Engineer: What is the target?

Analyst: A DUF7673 domain-containing protein from Hyphomicrobiales, possibly just one domain of it. The site is largely helical, with some loop residues.

Engineer: The target sequence is: MDETTRAAFERLLTIARSDTGQSRRVADFILAWWNAMDLGGFDIADLFAVDEAIARDMATVFAYVASRPVAEYPEAYRTEIEDVIQQWRPDVWAKATEAV

The starting binder, a 125-residue nanobody, is: QVQLQESGGGLVQAGGSLRLSCAASGHTVSELDVGWFRQAPGKEREFVGAIRSEDGSTSYADSVKDRFTISRDNAKNTVYLEMNNLKPEDTAVYYCAAARDPLEKVHITFLYLYWGQGTQVTVSS

Co-folded model of the target and the binder:
């Protein structure tokens, strides 16, 4: 991941880990990359519901993902992304941590 | 960068046996936590078992314990799921999944990032 994409992603991750009016939409974007099947997709119309700077960072990250020749994920941020899952998908997290 | 391909599915009679393969490419399989999951029609994907990269230890869901065995062949870069004494309730699409980082909880689907396409297992009565 190049420095420009990394910086954009880290700004988005910081926003997703906060509790502002836009934080849920940014979390939806990050989690859609991580595992949309279990955590939900990202509604493209939410680009109209975030600040322009946030939408530009999303576009930067999306362009990076689109250019990958094979599947790639933000694995270096696993700890932070698991916190985002607990914050914005608490029912999914609770169900998944039940005894097997 | 990690790619997984399942194979070995098919139709088998109840009480029979079947071995599934999960061939990994793009990464050394001994460095992956590998989990097996299955999904029957209209049901959520459920944990079957896993093998850990750290020590090669295995764990299994209670419903398959003592009937299913996970093993790893590093020379073939492949993980196997041996299924014995199969029951109609084992009918599902079986998926292998991998994580490059050791997982604290190997039974949780959304912690695995790399998934195979699945292979159908059908157990007739």
């Amino acid at each position: 991941m190049d420095e420009t994409t990394r910086a954009a992603f880290e700004r988005l991750l910081t926003i997703a880990r906060s509790d502002t009016g836009q934080s849920r939409r940014v979390a939806d974007f990050i989690l859609a990359w991580w595992n949309a099947m279990d955590l939900g997709g990202f509604d493209i119309a939410d680009l109209f519901a975030v600040d322009e700077a946030i939408a530009r960072d999303m576009a930067t990250v999306f362009a990076y993902v689109a250019s990958r020749p094979v599947a790639e994920y933000p694995e270096a941020y696993r700890t932070e992304i698991e916190d985002v899952i607990q914050q914005w998908r608490p029912d999914v997290w609770a169900k998944a941590t039940e005894a097997v | 960068q990690v790619q997984l391909q399942e194979s070995g599915g098919g139709l088998v009679q109840a009480g029979g046996s079947l071995r599934l393969s999960c061939a990994a490419s793009g990464h050394t399989v001994s460095e992956l936590d590998v989990g097996w999951f299955r999904q029957a029609p209209g049901k959520e994907r459920e944990f079957v078992g896993a093998i850990r990269s750290e020590d090669g230890s295995t764990s299994y869901a209670d419903s398959v314990k003592d009937r299913f065995t996970i093993s790893r062949d590093n020379a073939k870069n492949t993980v196997y799921l041996e299924m014995n004494n199969l029951k109609p309730e084992d009918t599902a699409v079986y998926y292998c999944a991998a994580a490059r980082d050791p997982l604290e909880k190997v039974h949780i689907t959304f912690l695995y990032l790399y998934w195979g396409q699945g292979t159908q297992v059908t157990v007739s009565s």

How do they meet?

Analyst: All structures and binding outcomes here are computed, not measured. Numbering is sequential along each chain, not by an antibody scheme. The binder mainly uses CDR3, where every edit lies unless noted. It meets a hydrophobic target patch including L39, I85, V92 and W93, and a neighboring surface formed by W34, Y73, E75 and R78.

Engineer: Binder R100 lies against target E75 and forms a salt bridge with it. Would R100L be worth keeping?

Analyst: No, predicted binding declines. Leucine still touches E75 but cannot pair with its charge, which may be the cost in this setting. Binder F110 also loses a backbone hydrogen bond to target D38.

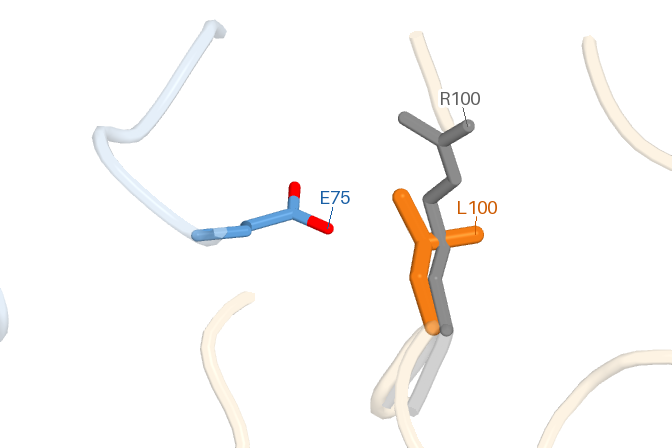
R100L beside target E75, with the old side chain gray, the new one orange and target residues blue. In every panel, a dashed line is a polar contact in that particular model; the description keeps to bonds found in a majority of the models.

Engineer: Binder Y112 grazes target N35, L113 rests on target W34, Y73 and E75, and Y114 touches the latter two, hydrogen bonding to E75. Should we expect improvement from Y112F/L113Y/Y114M?

Analyst: No, expect a large decline, with no reliable placement of the binder. Losing the Y114 hydroxyl or crowding position 113 could contribute, but the edits cannot be separated.

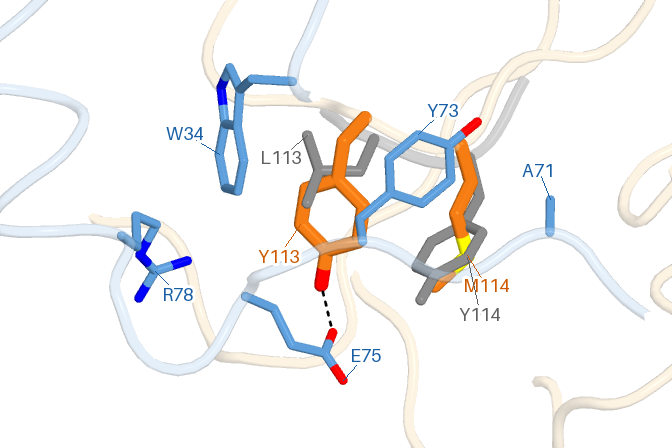
L113Y and Y114M with target W34, Y73, E75 and R78.

Engineer: Binder T109 hydrogen bonds to target D38. How would affinity compare with T109A/L113N, which also replaces that leucine beside target W34?

Analyst: Predicted affinity is roughly unchanged. A109 loses the bond, while N113 hydrogen bonds to the target's W34 backbone and R78. Binder R45 gains a salt bridge with target D38, so gains may offset losses.

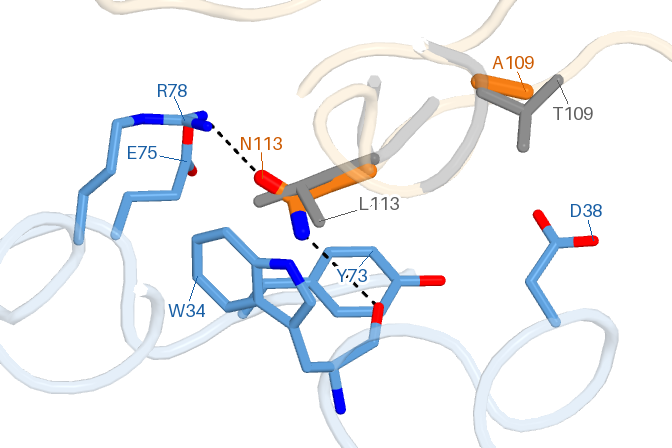
T109A and L113N with target W34, D38, Y73 and R78.

Engineer: Binder L103 only brushes target R78. Is L103Q beneficial?

Analyst: No, it is predicted to be strongly detrimental. Glutamine brushes R78 too, and binder R45 loses contact with target M37. These small changes do not explain so large a drop.

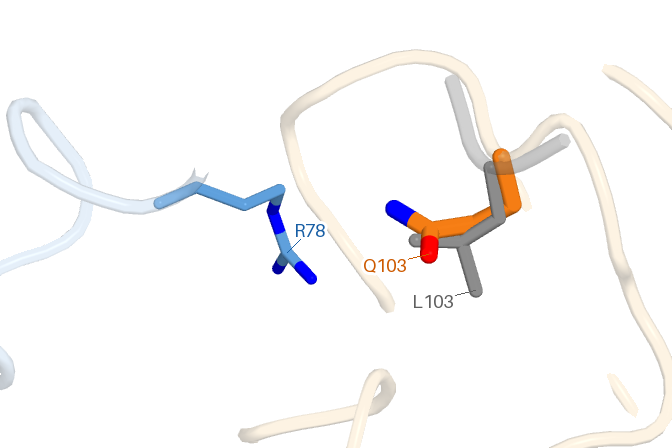
L103Q beside target R78.

Engineer: Does R100L/L113N gain or lose affinity? It replaces the binder's salt bridge partner for target E75 and its leucine against target W34, Y73 and E75.

Analyst: Neither; predicted affinity is conserved. The L100 backbone hydrogen bonds to E75, and N113 again bonds to the target's W34 backbone and R78. Since R100L alone declines, the asparagine appears to compensate. The starting binder remains the best design so far.

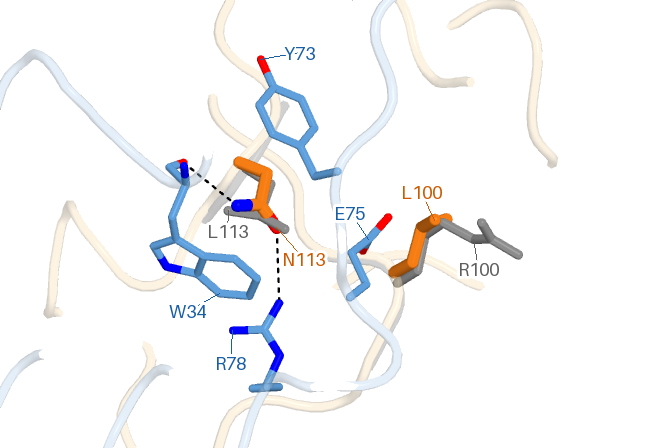
R100L and L113N with target W34, Y73, E75 and R78.

Engineer: L103F/L113F replaces two binder leucines, one skimming target R78 and one resting on target W34, Y73 and E75. Does binding go down?

Analyst: No, predicted binding goes up, making this the best design so far. F103 lies against R78, F113 keeps the leucine's partners, and binder K105 reaches target W93. The broad rings plausibly cover these surfaces better, though neither edit can take the credit alone.

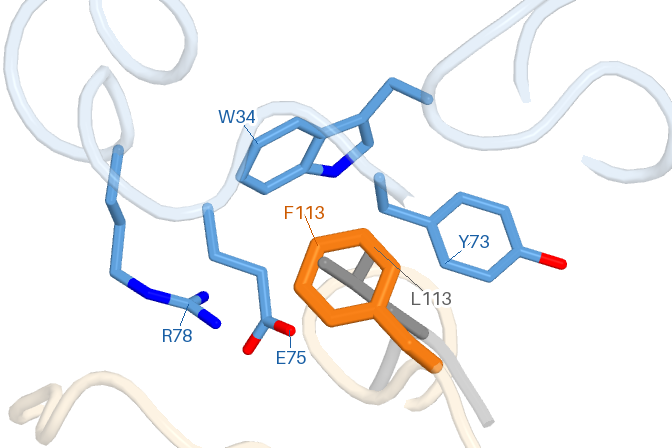
L113F with target W34, Y73, E75 and R78.

Engineer: Binder D101 now touches target E75, and F113 touches target W34, Y73 and E75. Would D101T/F113L be worth adopting?

Analyst: Not especially; predicted binding barely changes, so it is left out. T101 makes hydrogen bonds with target E75 and R78. L113 keeps the same partners, but binder L111 loses contact with target W34. The edits might cancel.

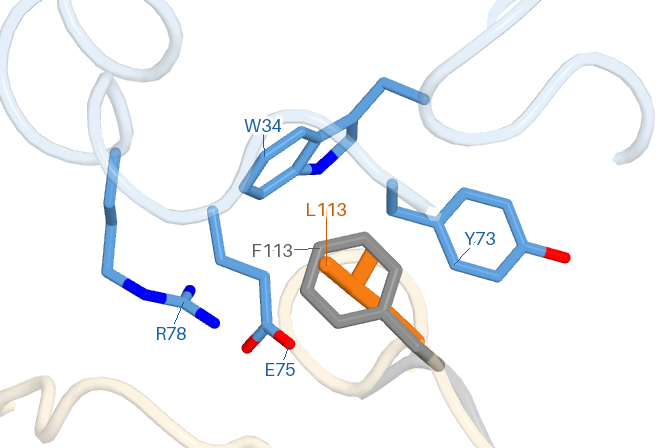
F113L with target W34, Y73, E75 and R78.

Engineer: Binder L111 sits against target W34 and E82, and its backbone hydrogen bonds to target R78. Should L111K improve things?

Analyst: No, expect a steep decline, with no dependable pose. Although E82 is acidic, lysine probably puts a charge where nonpolar contact is needed, close to the positive R78.

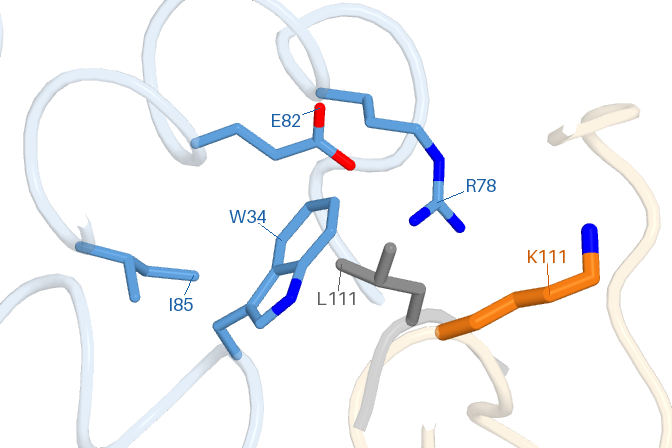
L111K with target W34, R78, E82 and I85.

Engineer: Imagine changing only the binder aspartate against target E75, with D101T. How would affinity compare?

Analyst: Predicted affinity is higher, and this becomes the best design so far. Threonine hydrogen bonds with target E75 and R78 and removes a negative charge beside E75. That apparently outweighs losing binder R100's salt bridge. It also suggests that F113L cancels this gain in the paired variant.

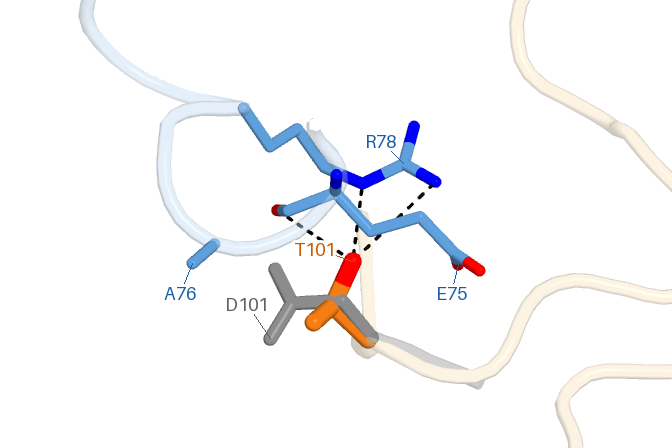
D101T with target E75, A76 and R78.

Engineer: With binder T101 bonded to target E75 and R78, is T101N beneficial?

Analyst: No, the predicted harm is large. Asparagine keeps a bond to the E75 backbone but loses the one to R78, and the return of binder R100's salt bridge does not rescue it. Threonine's particular geometry seems to matter beyond its polarity.

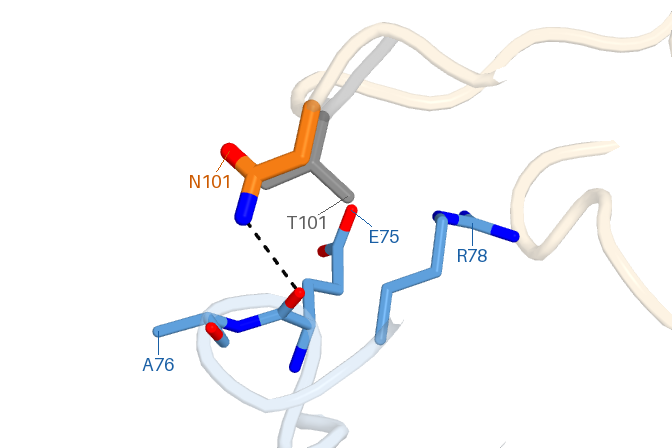
T101N with target E75, A76 and R78.

Engineer: Does T101G/F103P/F113N gain or lose affinity? It replaces that threonine and the binder rings against target R78 and W34.

Analyst: It loses predicted affinity. G101 keeps only a backbone bond to R78, P103 makes little contact, and N113 bonds to the W34 backbone. Binder K105 leaves target W93 and T97, while binder E104 approaches the like-charged target E82. Reduced packing and repulsion may both contribute.

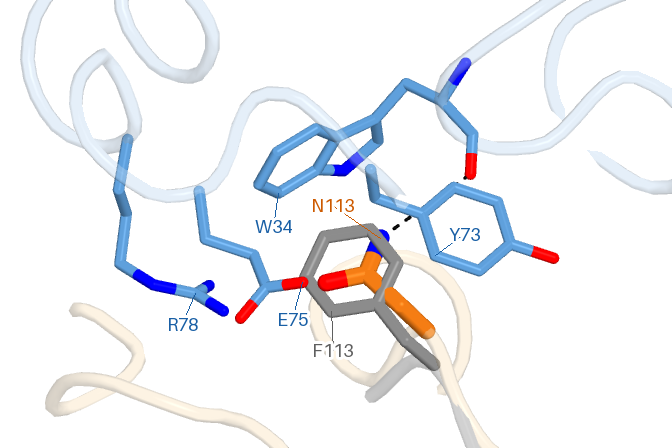
F113N with target W34, Y73, E75 and R78.

Engineer: Binder D33, in CDR1, has no steady target contact. R100 touches target E75 and bonds to it through its backbone, and F103 rests on target R78. Does binding fall with D33E/R100L/F103I?

Analyst: No, it is predicted to rise, giving a new best design so far. E33 has no steady contact either, and L100 and I103 keep their predecessors' contacts. Binder T101 gains a side-chain bond to E75 and P102 a backbone bond to R78, while Y114 loses its bond to E75. With the salt bridge already gone, arginine may be dispensable, but no edit is isolated.

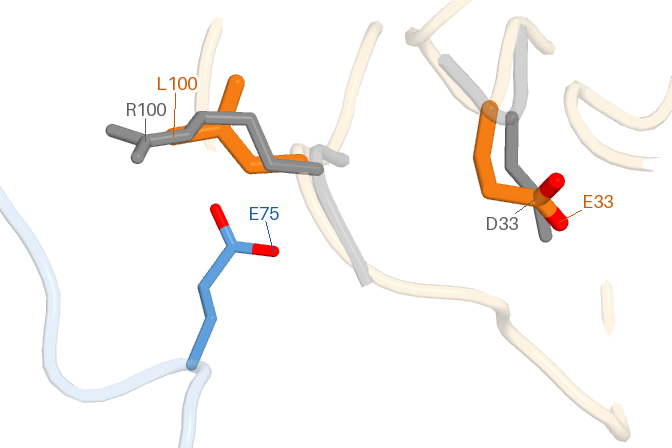
R100L and D33E, with target E75.

Engineer: Binder T101 bonds to target E75 and R78, and P102 to R78. F110 nestles among target N35, D38, L39, I85, V92, W93 and A96. Would T101H/P102R/F110V be worth keeping?

Analyst: No, predicted binding declines sharply and the pose is uncertain. Valine probably underfills the hydrophobic patch, though histidine could disrupt the threonine's bonds and arginine could repel R78.

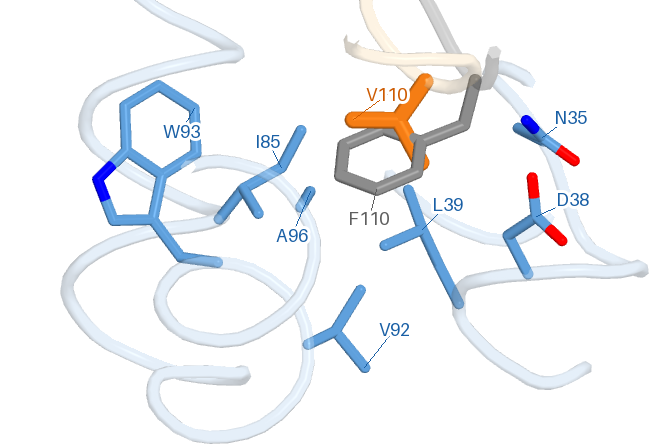
F110V with target N35, D38, L39, I85, V92, W93 and A96.

Engineer: Binder K105 lies along target W93 and T97, L111 against target W34 and E82, and F113 against target W34, Y73 and E75. Should we expect improvement from K105D/L111T/F113I?

Analyst: No, expect a major decline, without a trustworthy pose. All three side chains shrink, so lost nonpolar contact is a plausible shared cause.

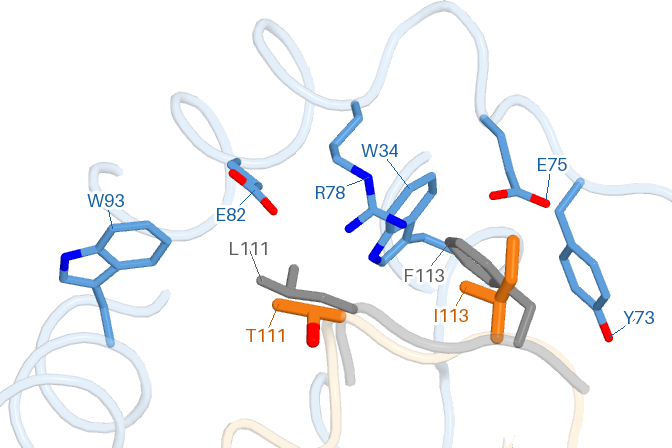
L111T and F113I with target W34, Y73, E75, R78, E82 and W93.

Engineer: Binder Y114 now touches target Y73 and hydrogen bonds to the backbone of target A71. How would T101L/L111P/Y114F compare, given that T101 and L111 both bond to target R78?

Analyst: Predicted affinity is much lower, and the binder has no clear placement. Two hydroxyls disappear, and proline restricts the backbone and removes its hydrogen bond donor. Any of these could matter.

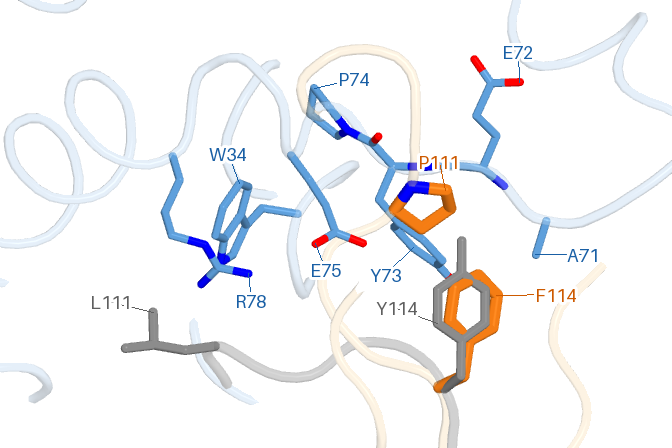
L111P and Y114F, laid onto the earlier design's pose, with target W34, A71, Y73 and R78.

Engineer: Is L111F alone beneficial, replacing the binder leucine against target W34 and E82?

Analyst: No, it is predicted to be detrimental. The ring keeps the E82 contact and the backbone bond to target R78, but trades W34 for target W93. Binder K105 and F110 both lose W93, suggesting that the ring displaces useful neighbors.

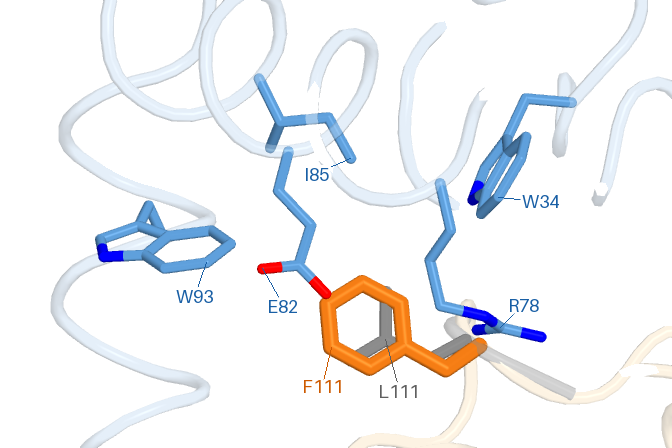
L111F with target W34, R78, E82, I85 and W93.

Engineer: Binder T101 bonds to target E75 and R78, F110 occupies the hydrophobic patch, and Y114 bonds to target A71. Does T101A/F110Y/Y114F gain or lose affinity?

Analyst: It loses a great deal in the prediction, and no convincing pose emerges. It removes two bonding hydroxyls and adds one in a mostly nonpolar spot, so there are several possible causes.

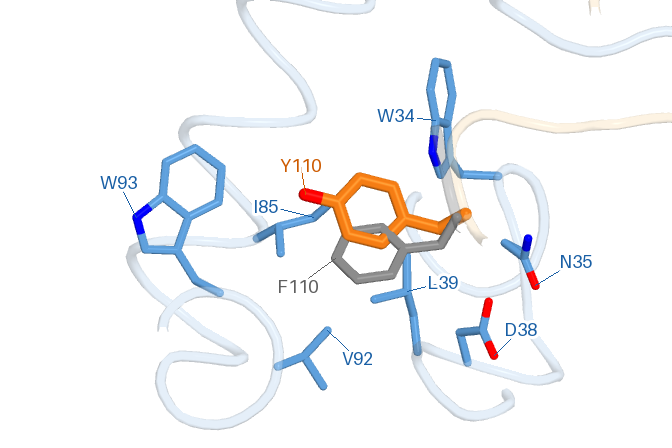
F110Y with target W34, N35, D38, L39, I85, V92 and W93.

Engineer: Binder P102 has a backbone bond to target R78, and F113 rests on target W34, Y73 and E75. Does binding drop with P102E/F113W?

Analyst: Yes, predicted binding drops substantially. W113 adds a bond to the W34 backbone and contact with R78, but E102 loses its bond and hardly reaches R78. Losing proline's rigidity or adding bulk may outweigh the extra contacts.

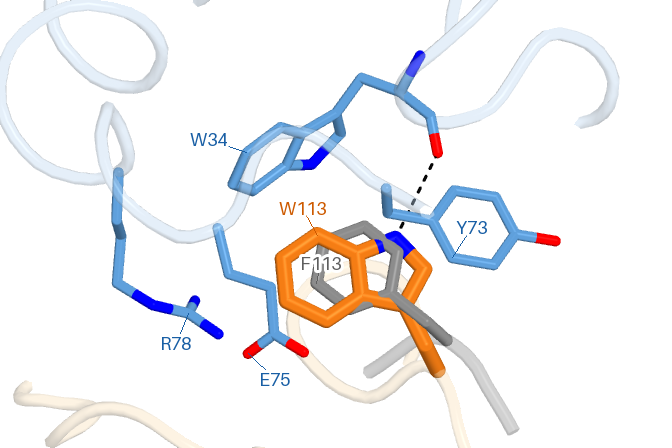
F113W with target W34, Y73, E75 and R78.

Engineer: Binder A99 grazes target E75 and R78, and I103 rests on R78. Binder H107 touches target V100 and bonds to the backbone of target A96. Would A99Y/I103Y/H107L be worth adopting?

Analyst: No, predicted binding declines severely, with no reliable pose. Leucine cannot make histidine's side-chain bond, and the tyrosines may crowd the loop, but their effects are inseparable.

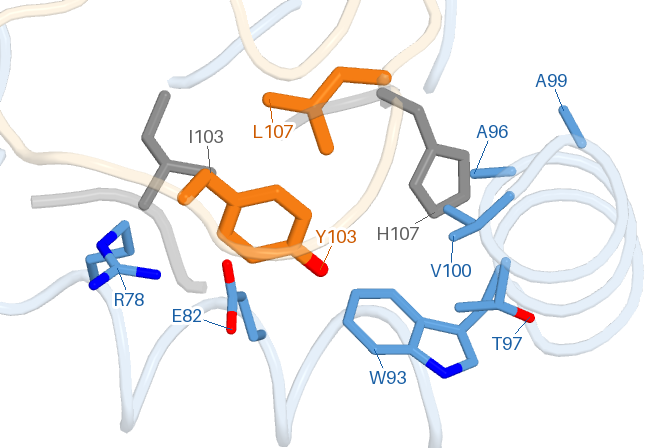
I103Y and H107L with target R78, E82, W93, A96, T97 and V100.

Engineer: Which design is best overall?

Analyst: The one carrying D33E/R100L/D101T/L103I/L113F. It has a confidently modelled interface and is predicted to bind far better than the start. Its sequence is: QVQLQESGGGLVQAGGSLRLSCAASGHTVSELEVGWFRQAPGKEREFVGAIRSEDGSTSYADSVKDRFTISRDNAKNTVYLEMNNLKPEDTAVYYCAAALTPIEKVHITFLYFYWGQGTQVTVSS

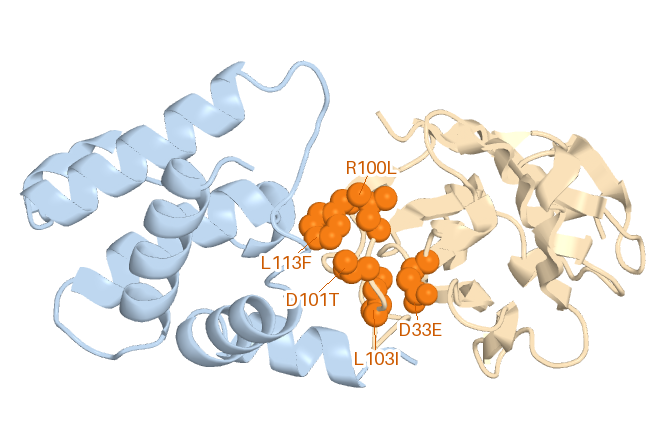
The final complex, with the target pale blue, the binder pale orange and side chains that differ from the start as orange spheres.

Engineer: What does this target want from a binder?

Analyst: The predictions favor close nonpolar packing by CDR3, supported by well-placed hydrogen bonds. Binder F110 has the broadest contact, in the patch around target I85, V92 and W93, although it is never changed alone. The clearest preferences are threonine at binder position 101, bonding to target E75 and R78, and leucine at 111, against target W34 and E82.

They also favor phenylalanine at binder 113, against target W34 and Y73, and a hydrophobic side chain at 103, beside target R78. Leucine suits 100 in the final combination, though not alone in the starting binder. Binder P102, K105, H107 and Y114 supply supporting contacts, with evidence only from combined edits.

The predictions disfavor lysine or phenylalanine at binder 111, asparagine at 101 and glutamine at 103. A nearby target charge is not reason enough to add its opposite, and extra contacts do not guarantee better predicted binding.